A minibinder against YopX

A tryptophan on a helix of the YopX protein is the landmark of the site considered here. Around it lie a phenylalanine, a strand with backbone groups free to pair, and several lysines and arginines. An 82-residue minibinder is varied against this surface, each variant being made from the best design so far, the current lead. All structures and effects on binding are computed, not measured, and may be mistaken.

Target sequence: MREIKYRGKRLDNGEWEYGDLLQYDDGSVCIGVHSKNYTDDGFNVGQYHHIAPVNEDTVGEYTGLKDRKGIAIYEGDVIRSPLSEDKTRPHRIFYHTGNAAFMGALVDRKELCYLRLDQDWIYKFGKEVIGNIHDNPELLKNE

Starting binder: GIIVIDVSFDGDYMTLIGTVTDKDGNKTIFILNLREENDKLIVNVTKISPDGTVKKYTLELPKDEKTDPSDIMLKVVDKYLN

Folding the sequences together gives this model.
Amino acid sequence: MREIKYRGKRLDNGEWEYGDLLQYDDGSVCIGVHSKNYTDDGFNVGQYHHIAPVNEDTVGEYTGLKDRKGIAIYEGDVIRSPLSEDKTRPHRIFYHTGNAAFMGALVDRKELCYLRLDQDWIYKFGKEVIGNIHDNPELLKNE
Amino acid sequence: GIIVIDVSFDGDYMTLIGTVTDKDGNKTIFILNLREENDKLIVNVTKISPDGTVKKYTLELPKDEKTDPSDIMLKVVDKYLN
């Protein structure tokens, strides 16, 4: 079964939370963070350690892919090969609805150029997460 | 236009498939077969136009192990899409 998890920035302090996406009837969005402390009676199974209200614009899904260093790649991440730092443009990771897939977009292009993500491609070209669009908007600038 | 790029590997051989969709929905398909030869990257290009016309080109690029598939496809599209 594929791993399904989300992240979002807390409304109260801007820190990232990782876990389940919770969408409430009042329009609020939260991340449910799973507890790591189990009891043998199963009482804590499925319970959250806490539920954090998050900024919905920062919510991103785990793509199911990992970068060269094993870092989980999330929607909104920016990846680049460190082996060609001067010549390789970053790819912004996004979900393309029409293709029903997470894709990498070249930034600052008039033509929309999307690359279908593949674990072999990521490893072969040494792709690494270098930031994300929420923490590092400067990564999308080209000169 | 929208360019969607797929990458496939068969051992050391790399194939890129680029689908370019224009504003009217017409699709041009570029199939790139890449091989290394000495200090060059040889790109065999097959272009399939919306009307089914097939044209083939050979493009030689400097060998650069760090060249991204996106950059290779963009060079081909810039040169041959017209």
């Amino acid at each position: 079964m594929r791993e399904i998890k989300y992240r979002g920035k807390r409304l109260d302090n801007g820190e990232w939370e990782y876990g389940d996406l919770l969408q409430y009837d009042d329009g609020s969005v939260c991340i449910g963070v799973h507890s790591k402390n189990y009891t043998d009676d199963g009482f804590n199974v499925g319970q959250y350690h806490h539920i954090a209200p998050v900024n919905e614009d920062t919510v991103g899904e785990y793509t199911g892919l990992k970068d060269r260093k094993g870092i989980a790649i999330y929607e909104g991440d920016v990846i680049r090969s460190p082996l060609s730092e001067d010549k390789t443009r970053p790819h912004r990771i996004f979900y393309h609805t029409g293709n029903a897939a997470f894709m990498g977009a070249l930034v600052d292009r008039k033509e929309l150029c999307y690359l279908r993500l593949d674990q072999d491609w990521i490893y072969k070209f040494g792709k690494e997460v270098i930031g994300n669009i929420h923490d590092n908007p400067e990564l999308l600038k080209n000169e | 236009g929208i360019i969607v790029i797929d990458v496939s590997f068969d051992g050391d051989y790399m194939t890129l498939i680029g689908t370019v969709t224009d504003k009217d929905g017409n699709k041009t398909i570029f199939i790139l077969n890449l091989r290394e030869e000495n200090d060059k990257l040889i790109v065999n290009v097959t272009k399939i136009s919306p009307d089914g016309t097939v044209k083939k080109y050979t493009l030689e690029l400097p060998k650069d192990e760090k060249t991204d598939p996106s950059d290779i496809m963009l060079k081909v599209v810039d040169k041959y899409l017209n």

At the outset, I3 and I5 in the binder's first strand make backbone hydrogen bonds to the target strand running from L112 to R116. The binder's F9 and P69 meet the tryptophan, W121, while its first helix and the preceding loop reach the target's R89, H91 and K127.

The first variant is K66M+P69Y. The loop residue K66 rests against the target's L83 and S84 and hydrogen-bonds to the L83 backbone, while P69, in the first helix, lies on the target's W121 and F125. Computed binding goes down, and the binder can no longer be placed reliably. Tyrosine may be too large for the proline's place, but the two changes cannot be judged separately.

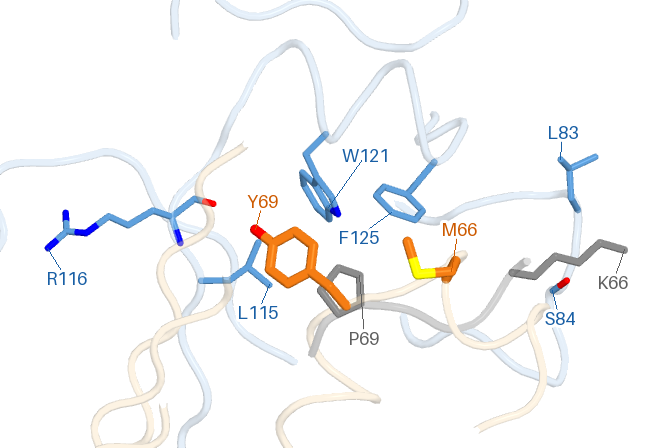
K66M+P69Y near the target's L83, S84, W121 and F125, with old side chains in gray, new ones in orange and target residues in blue. Throughout, dashed lines are the polar contacts of just the one model drawn; the discussion ignores those that don't recur across predictions.

V7A+D68G trims a first-strand valine that grazes the target's L115 and W121 and removes a loop aspartate paired with the target's K127. This variant is expected to be a weaker binder. A7 has no stable partner, and G68 only brushes the target's F125. The lost salt bridge is a plausible cause, though the smaller side chain at position 7 may contribute.

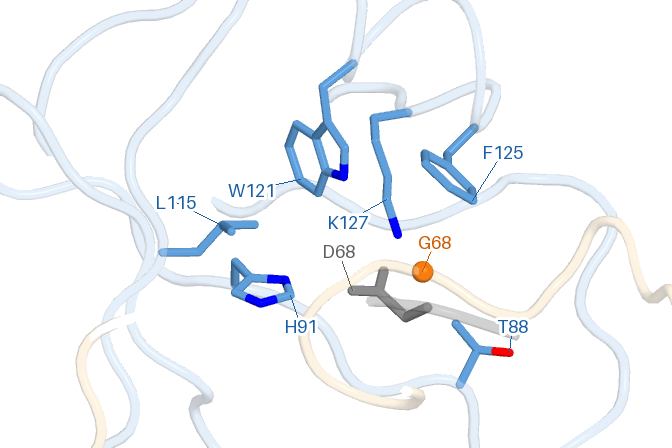
D68G with the target's T88, W121, F125 and K127.

K66N alone shortens the lysine that meets the target's L83 and S84. Predicted binding is essentially unchanged, and the starting design remains the current lead. Asparagine keeps the S84 contact without the hydrogen bond to L83, which suggests that this bond is worth little.

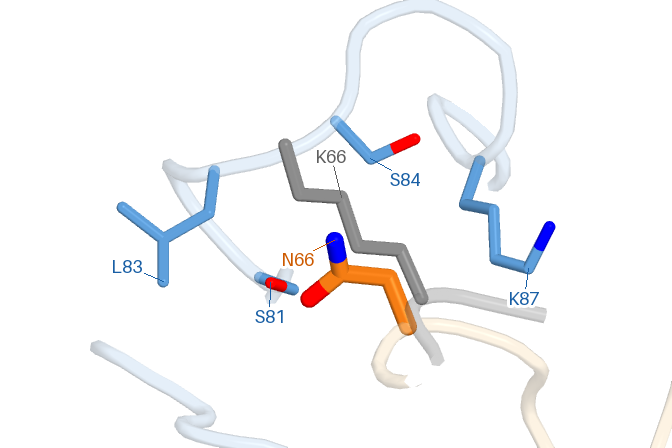
K66N beside the target's S81, L83, S84 and K87.

D68S+L74F replaces the aspartate paired with the target's K127 and a helix leucine lying against the target's R109 and C113. The pair is predicted to destabilize the complex, and no dependable arrangement emerges. Either the missing charge or the bulkier ring could be responsible.

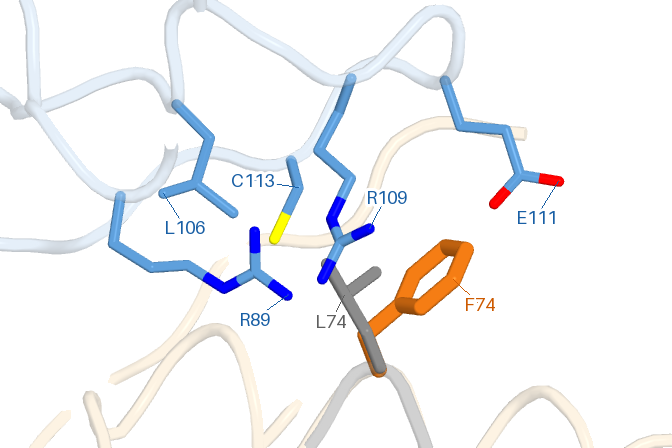
L74F near the target's L106, R109 and C113.

D71E adds a methylene group to the helix aspartate that forms a salt bridge with the target's R89. The modelled interface improves. Glutamate keeps the bridge, hydrogen-bonds to the R89 backbone and lies against the target's T88, which the binder's D68 now also touches. The extra reach probably lets the same charge engage this target loop more fully. D71E is carried forward.

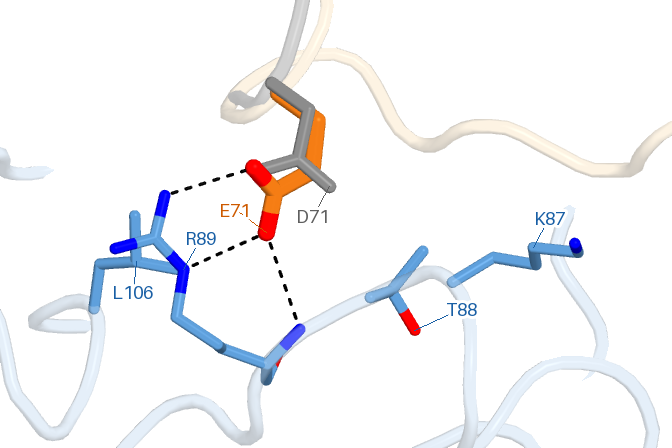
D71E with the target's K87, T88, R89 and L106.

E71T exchanges that glutamate, with its hold on the target's T88 and R89, for a short, branched, neutral residue. Predicted binding is weaker. Threonine scarcely reaches R89, and new contacts from the binder's V4 and V7 to the target's R116 and W121 apparently fail to compensate.

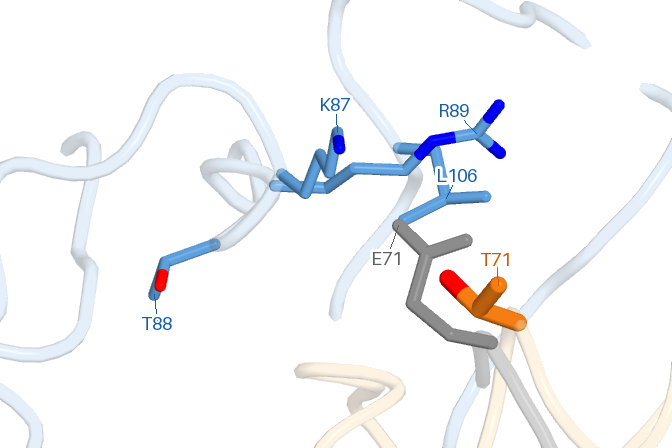
E71T beside the target's T88 and R89.

In D68L+S70W, the outgoing aspartate touches the target's T88 and F125 and pairs with its K127. The outgoing helix serine hydrogen-bonds to the target's H91 and rests on its L106. Computed binding goes down sharply. W70 spreads over the target's H91, L106, L115 and K127, but the hydrogen bond and salt bridge are gone, and L68 only skims the target's R89. The binder's F9, P69 and E71 also lose contacts, as though the large ring displaces the surrounding interface.

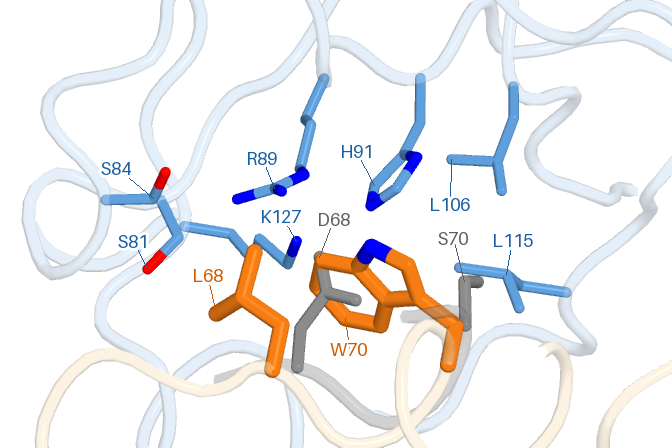
D68L+S70W among the target's R89, H91, L106, L115 and K127.

S70W+E71Q again replaces the serine bonded to the target's H91, and turns the glutamate paired with the target's R89 into a neutral amide. The result is expected to be a much weaker binder. W70 lies on the target's H91 and L115, Q71 hardly meets R89, and the binder's L74 leaves the target's C113. Tryptophan is common to both large losses, but each variant also removes a salt bridge, so its share is uncertain.

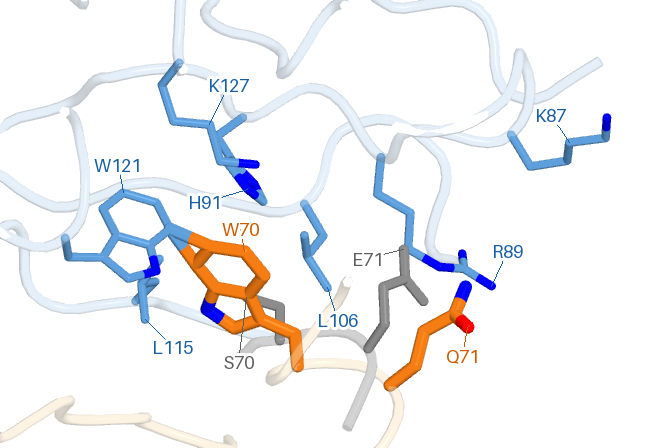
S70W+E71Q with the target's R89, H91, L106 and L115.

E71K reverses the charge of the residue engaging the target's T88 and R89. The modelled interface deteriorates severely. Lysine finds no lasting partner. The binder's D68 also loses its bridge to the target's K127, although the binder's T67 gains a backbone hydrogen bond there. Repulsion from R89 would explain why this change costs more than threonine does.

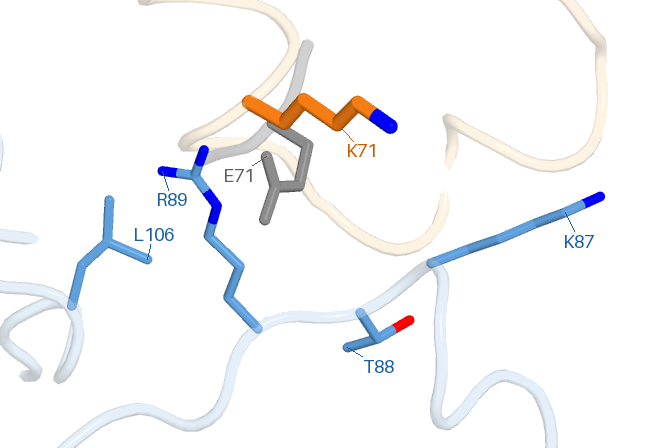
E71K near the target's K87, T88 and R89.

L74S puts a small polar residue in place of the helix leucine that, in the current lead, rests on the target's C113. Computed binding goes down. Serine touches and hydrogen-bonds to the target's R109 instead, seemingly a poor exchange for nonpolar contact with the cysteine.

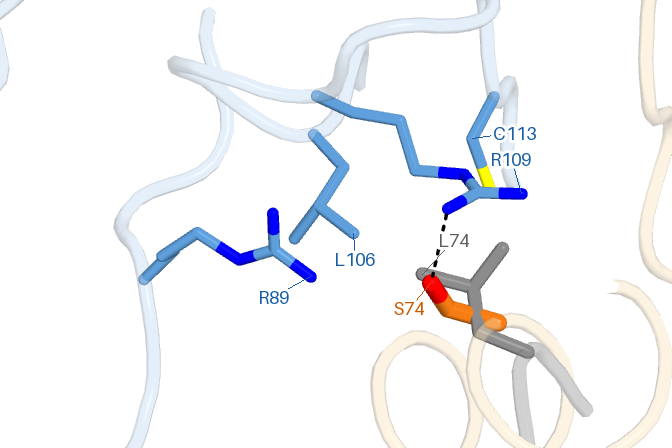
L74S with the target's L106, R109 and C113.

F9E substitutes an acid for the first-strand ring that lies against the target's D120, W121 and K124. Predicted binding is far weaker, and the binder has no well-defined placement. Glutamate could in principle pair with K124, but it probably sacrifices the packing against W121 while bringing like charge close to D120.

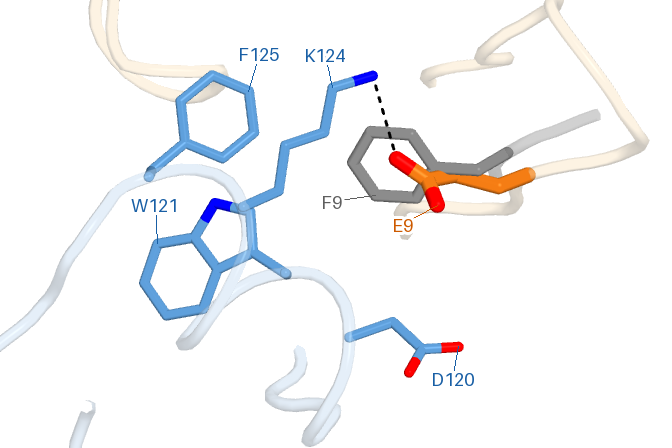
F9E among the target's D120, W121, K124 and F125.

E71N offers a short amide where glutamate meets the target's T88 and R89. The change is predicted to destabilize the complex. Asparagine makes only glancing contact with R89, and the binder's D68 gives up its bridge to the target's K127 while bonding to the R89 backbone. Taken together, the variants at position 71 suggest that both negative charge and length matter.

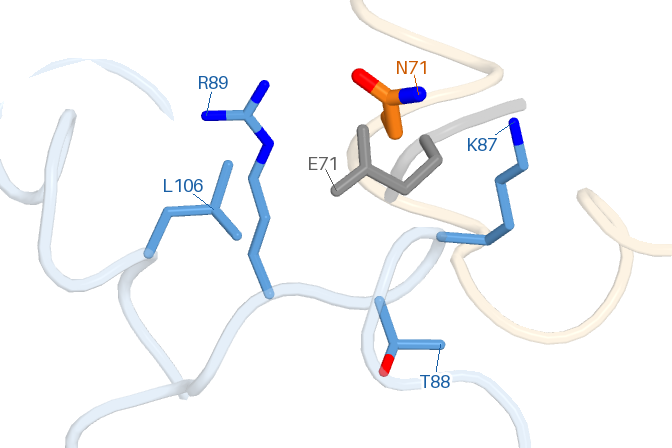
E71N beside the target's K87, T88 and R89.

D64S alters a binder loop residue that has no persistent contact with the target. Computed binding goes up, and this variant becomes the current lead. Serine has no partner either, but the binder's V7 now meets the target's D118, and its D68 touches and hydrogen-bonds to the target's W121. The effect appears indirect, perhaps through the way the loop settles.

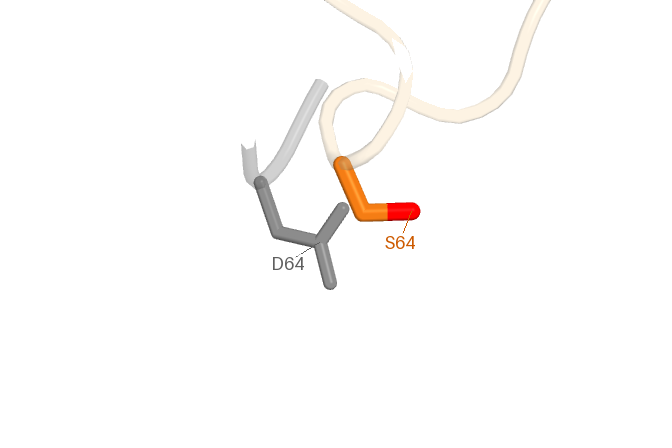
D64S, with no target residue close enough to be drawn.

V7P+L34I changes the valine touching the target's D118 and W121, along with a third-strand leucine that has no regular target partner. The modelled interface deteriorates. P7 lies against the target's L115, R116 and W121, while I34 stays out of contact. The binder's D68 loses its hold on W121 and its F9 leaves the target's D120, losses that may outweigh the proline's new packing.

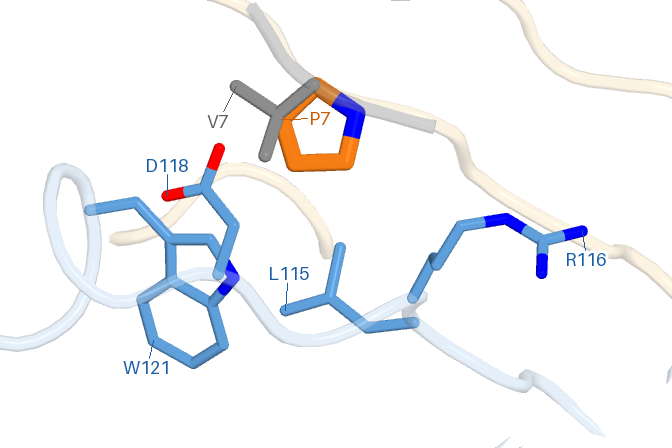
V7P with the target's L115, R116, D118 and W121.

I5L+F9M alters two first-strand residues. I5 pairs with the target's backbone at Y114 and R116 and touches its L115, and F9 now contacts the target's D120, W121, K124 and F125. Predicted binding is much weaker. L5 preserves the strand pairing, whereas M9 retains only K124 and F125, and the binder's D68 also parts from W121. Uncovering the tryptophan is a likely cause, though neither change is isolated.

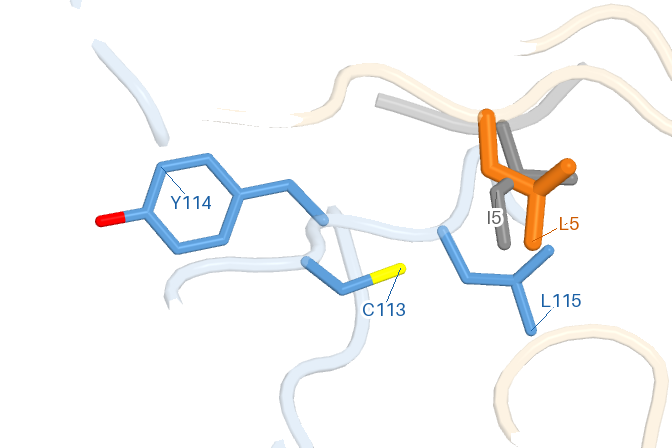
I5L against the target's C113, Y114 and L115.

V7P is next made alone, replacing the valine that contacts the target's D118 and W121. This variant is expected to be a weaker binder. Proline touches the target's L115 and W121, and the binder's D68 again loses its hydrogen bond to W121. The proline could therefore account for the earlier decline without help from L34I.

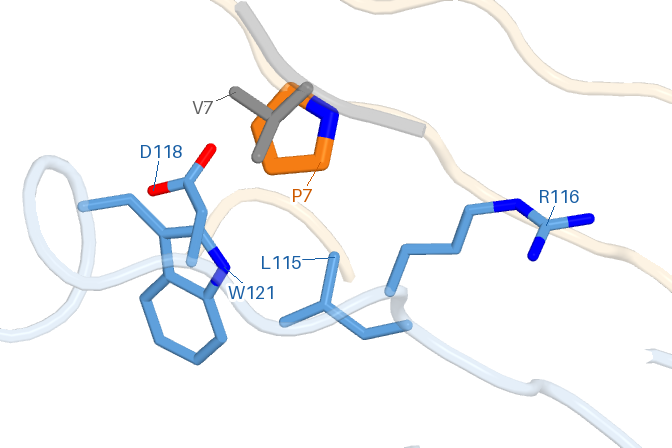
V7P alone, near the target's L115, D118 and W121.

D10N neutralizes a first-strand aspartate with no sustained target contact. Computed binding goes down. Asparagine is equally unengaged, but the binder's V7 and F9 lose the target's D118 and F125, respectively, and its D68 moves against F125 and K127 and drops the hydrogen bond to the target's W121. The contacts do not explain how this change causes those shifts.

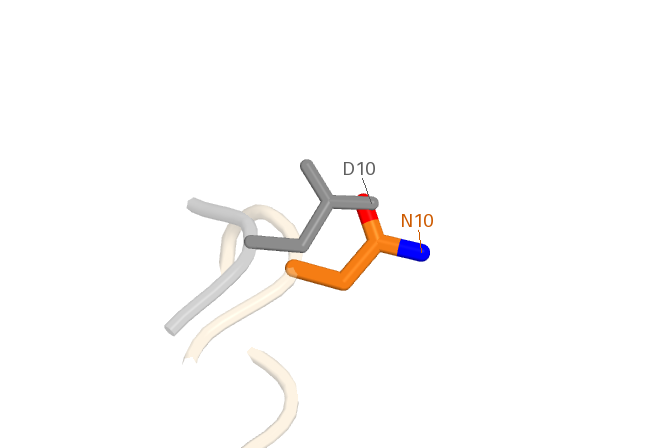
D10N, with no target residue near enough to appear.

D6I+V7P replaces the first-strand aspartate salt-bridged to the target's R116, together with the valine touching the target's D118 and W121. The pair is predicted to stabilize the complex, and both changes join the current lead. I6 lies against R116 without a salt bridge, P7 rests on the target's L115, and the binder's D68 keeps its bond to W121. Since V7P alone is unfavorable, D6I makes the difference, at least beside proline. Isoleucine favors strands and may pack well along the arginine's aliphatic stem, but it is not tested by itself.

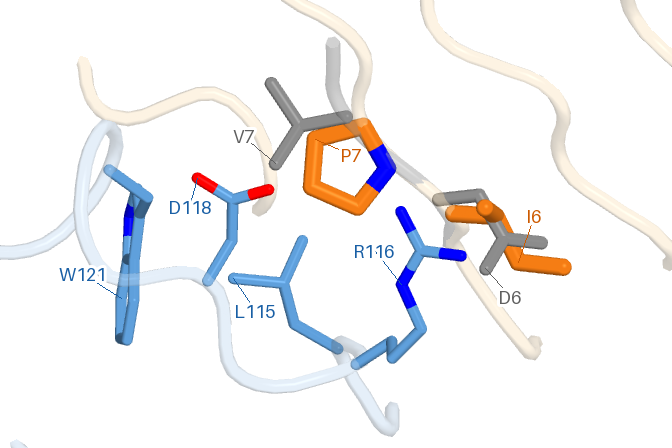
D6I+V7P with the target's L115, R116, D118 and W121.

V4I+F9I enlarges a first-strand valine that only skims the target's N99, M103 and Y114, and replaces the ring now touching the target's D118, D120, W121, K124 and F125. Predicted binding is weaker. I4 settles against Y114, but I9 reaches neither D118 nor F125. A compact, branched side chain probably covers this patch less well than a ring, although V4I may share responsibility.

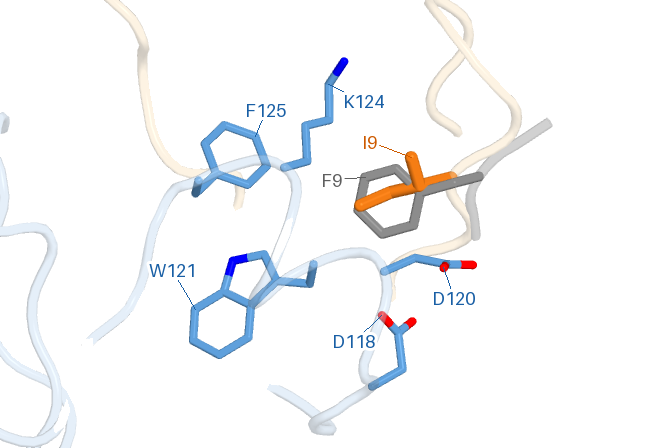
F9I among the target's D118, D120, W121, K124 and F125.

The best design overall carries D6I+V7P+D64S+D71E. It is expected to be a much stronger binder than the starting design, and its interface is modelled with confidence.

Final binder: GIIVIIPSFDGDYMTLIGTVTDKDGNKTIFILNLREENDKLIVNVTKISPDGTVKKYTLELPKSEKTDPSEIMLKVVDKYLN

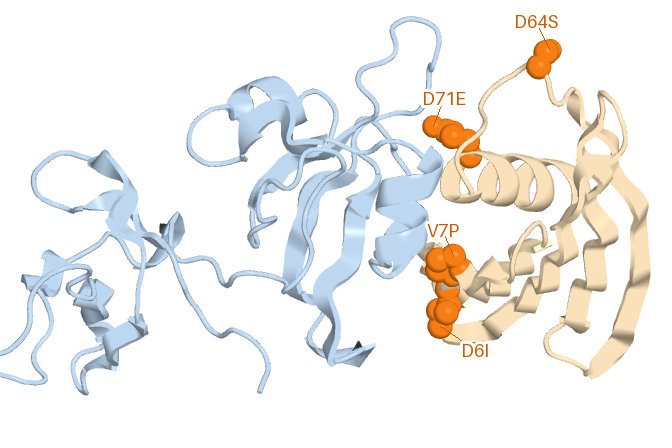
The whole final complex, with the target in pale blue, the binder in pale orange and side chains that differ from the start as orange spheres.

The predictions favor a binder that pairs a strand with the target's L112 to R116, using the backbones of I3 and I5 and flanking them with nonpolar side chains. Isoleucine at binder position 6 with proline at 7 suits this edge, whereas the proline without it does not. Over the target's W121 and F125, the favored arrangement keeps the binder's F9 and P69. Every variant that replaces the phenylalanine has weaker computed binding, although only glutamate is tried alone.

Along the binder's first helix and the loop before it, the clearest predicted preference is glutamate at 71, a long acid facing the target's R89. Nonpolar leucine is preferred to serine at 74. Aspartate at 68 for the target's K127 and a small hydrogen-bonding residue at 70 for the target's H91 also appear useful, on the evidence of combined changes. Away from direct contact, serine at binder position 64 and aspartate at 10 are favored. The predictions argue most strongly against a positive charge at 71, an acid at 9, I5L together with F9M, and a bulky ring at 70 combined with the loss of a neighboring salt bridge.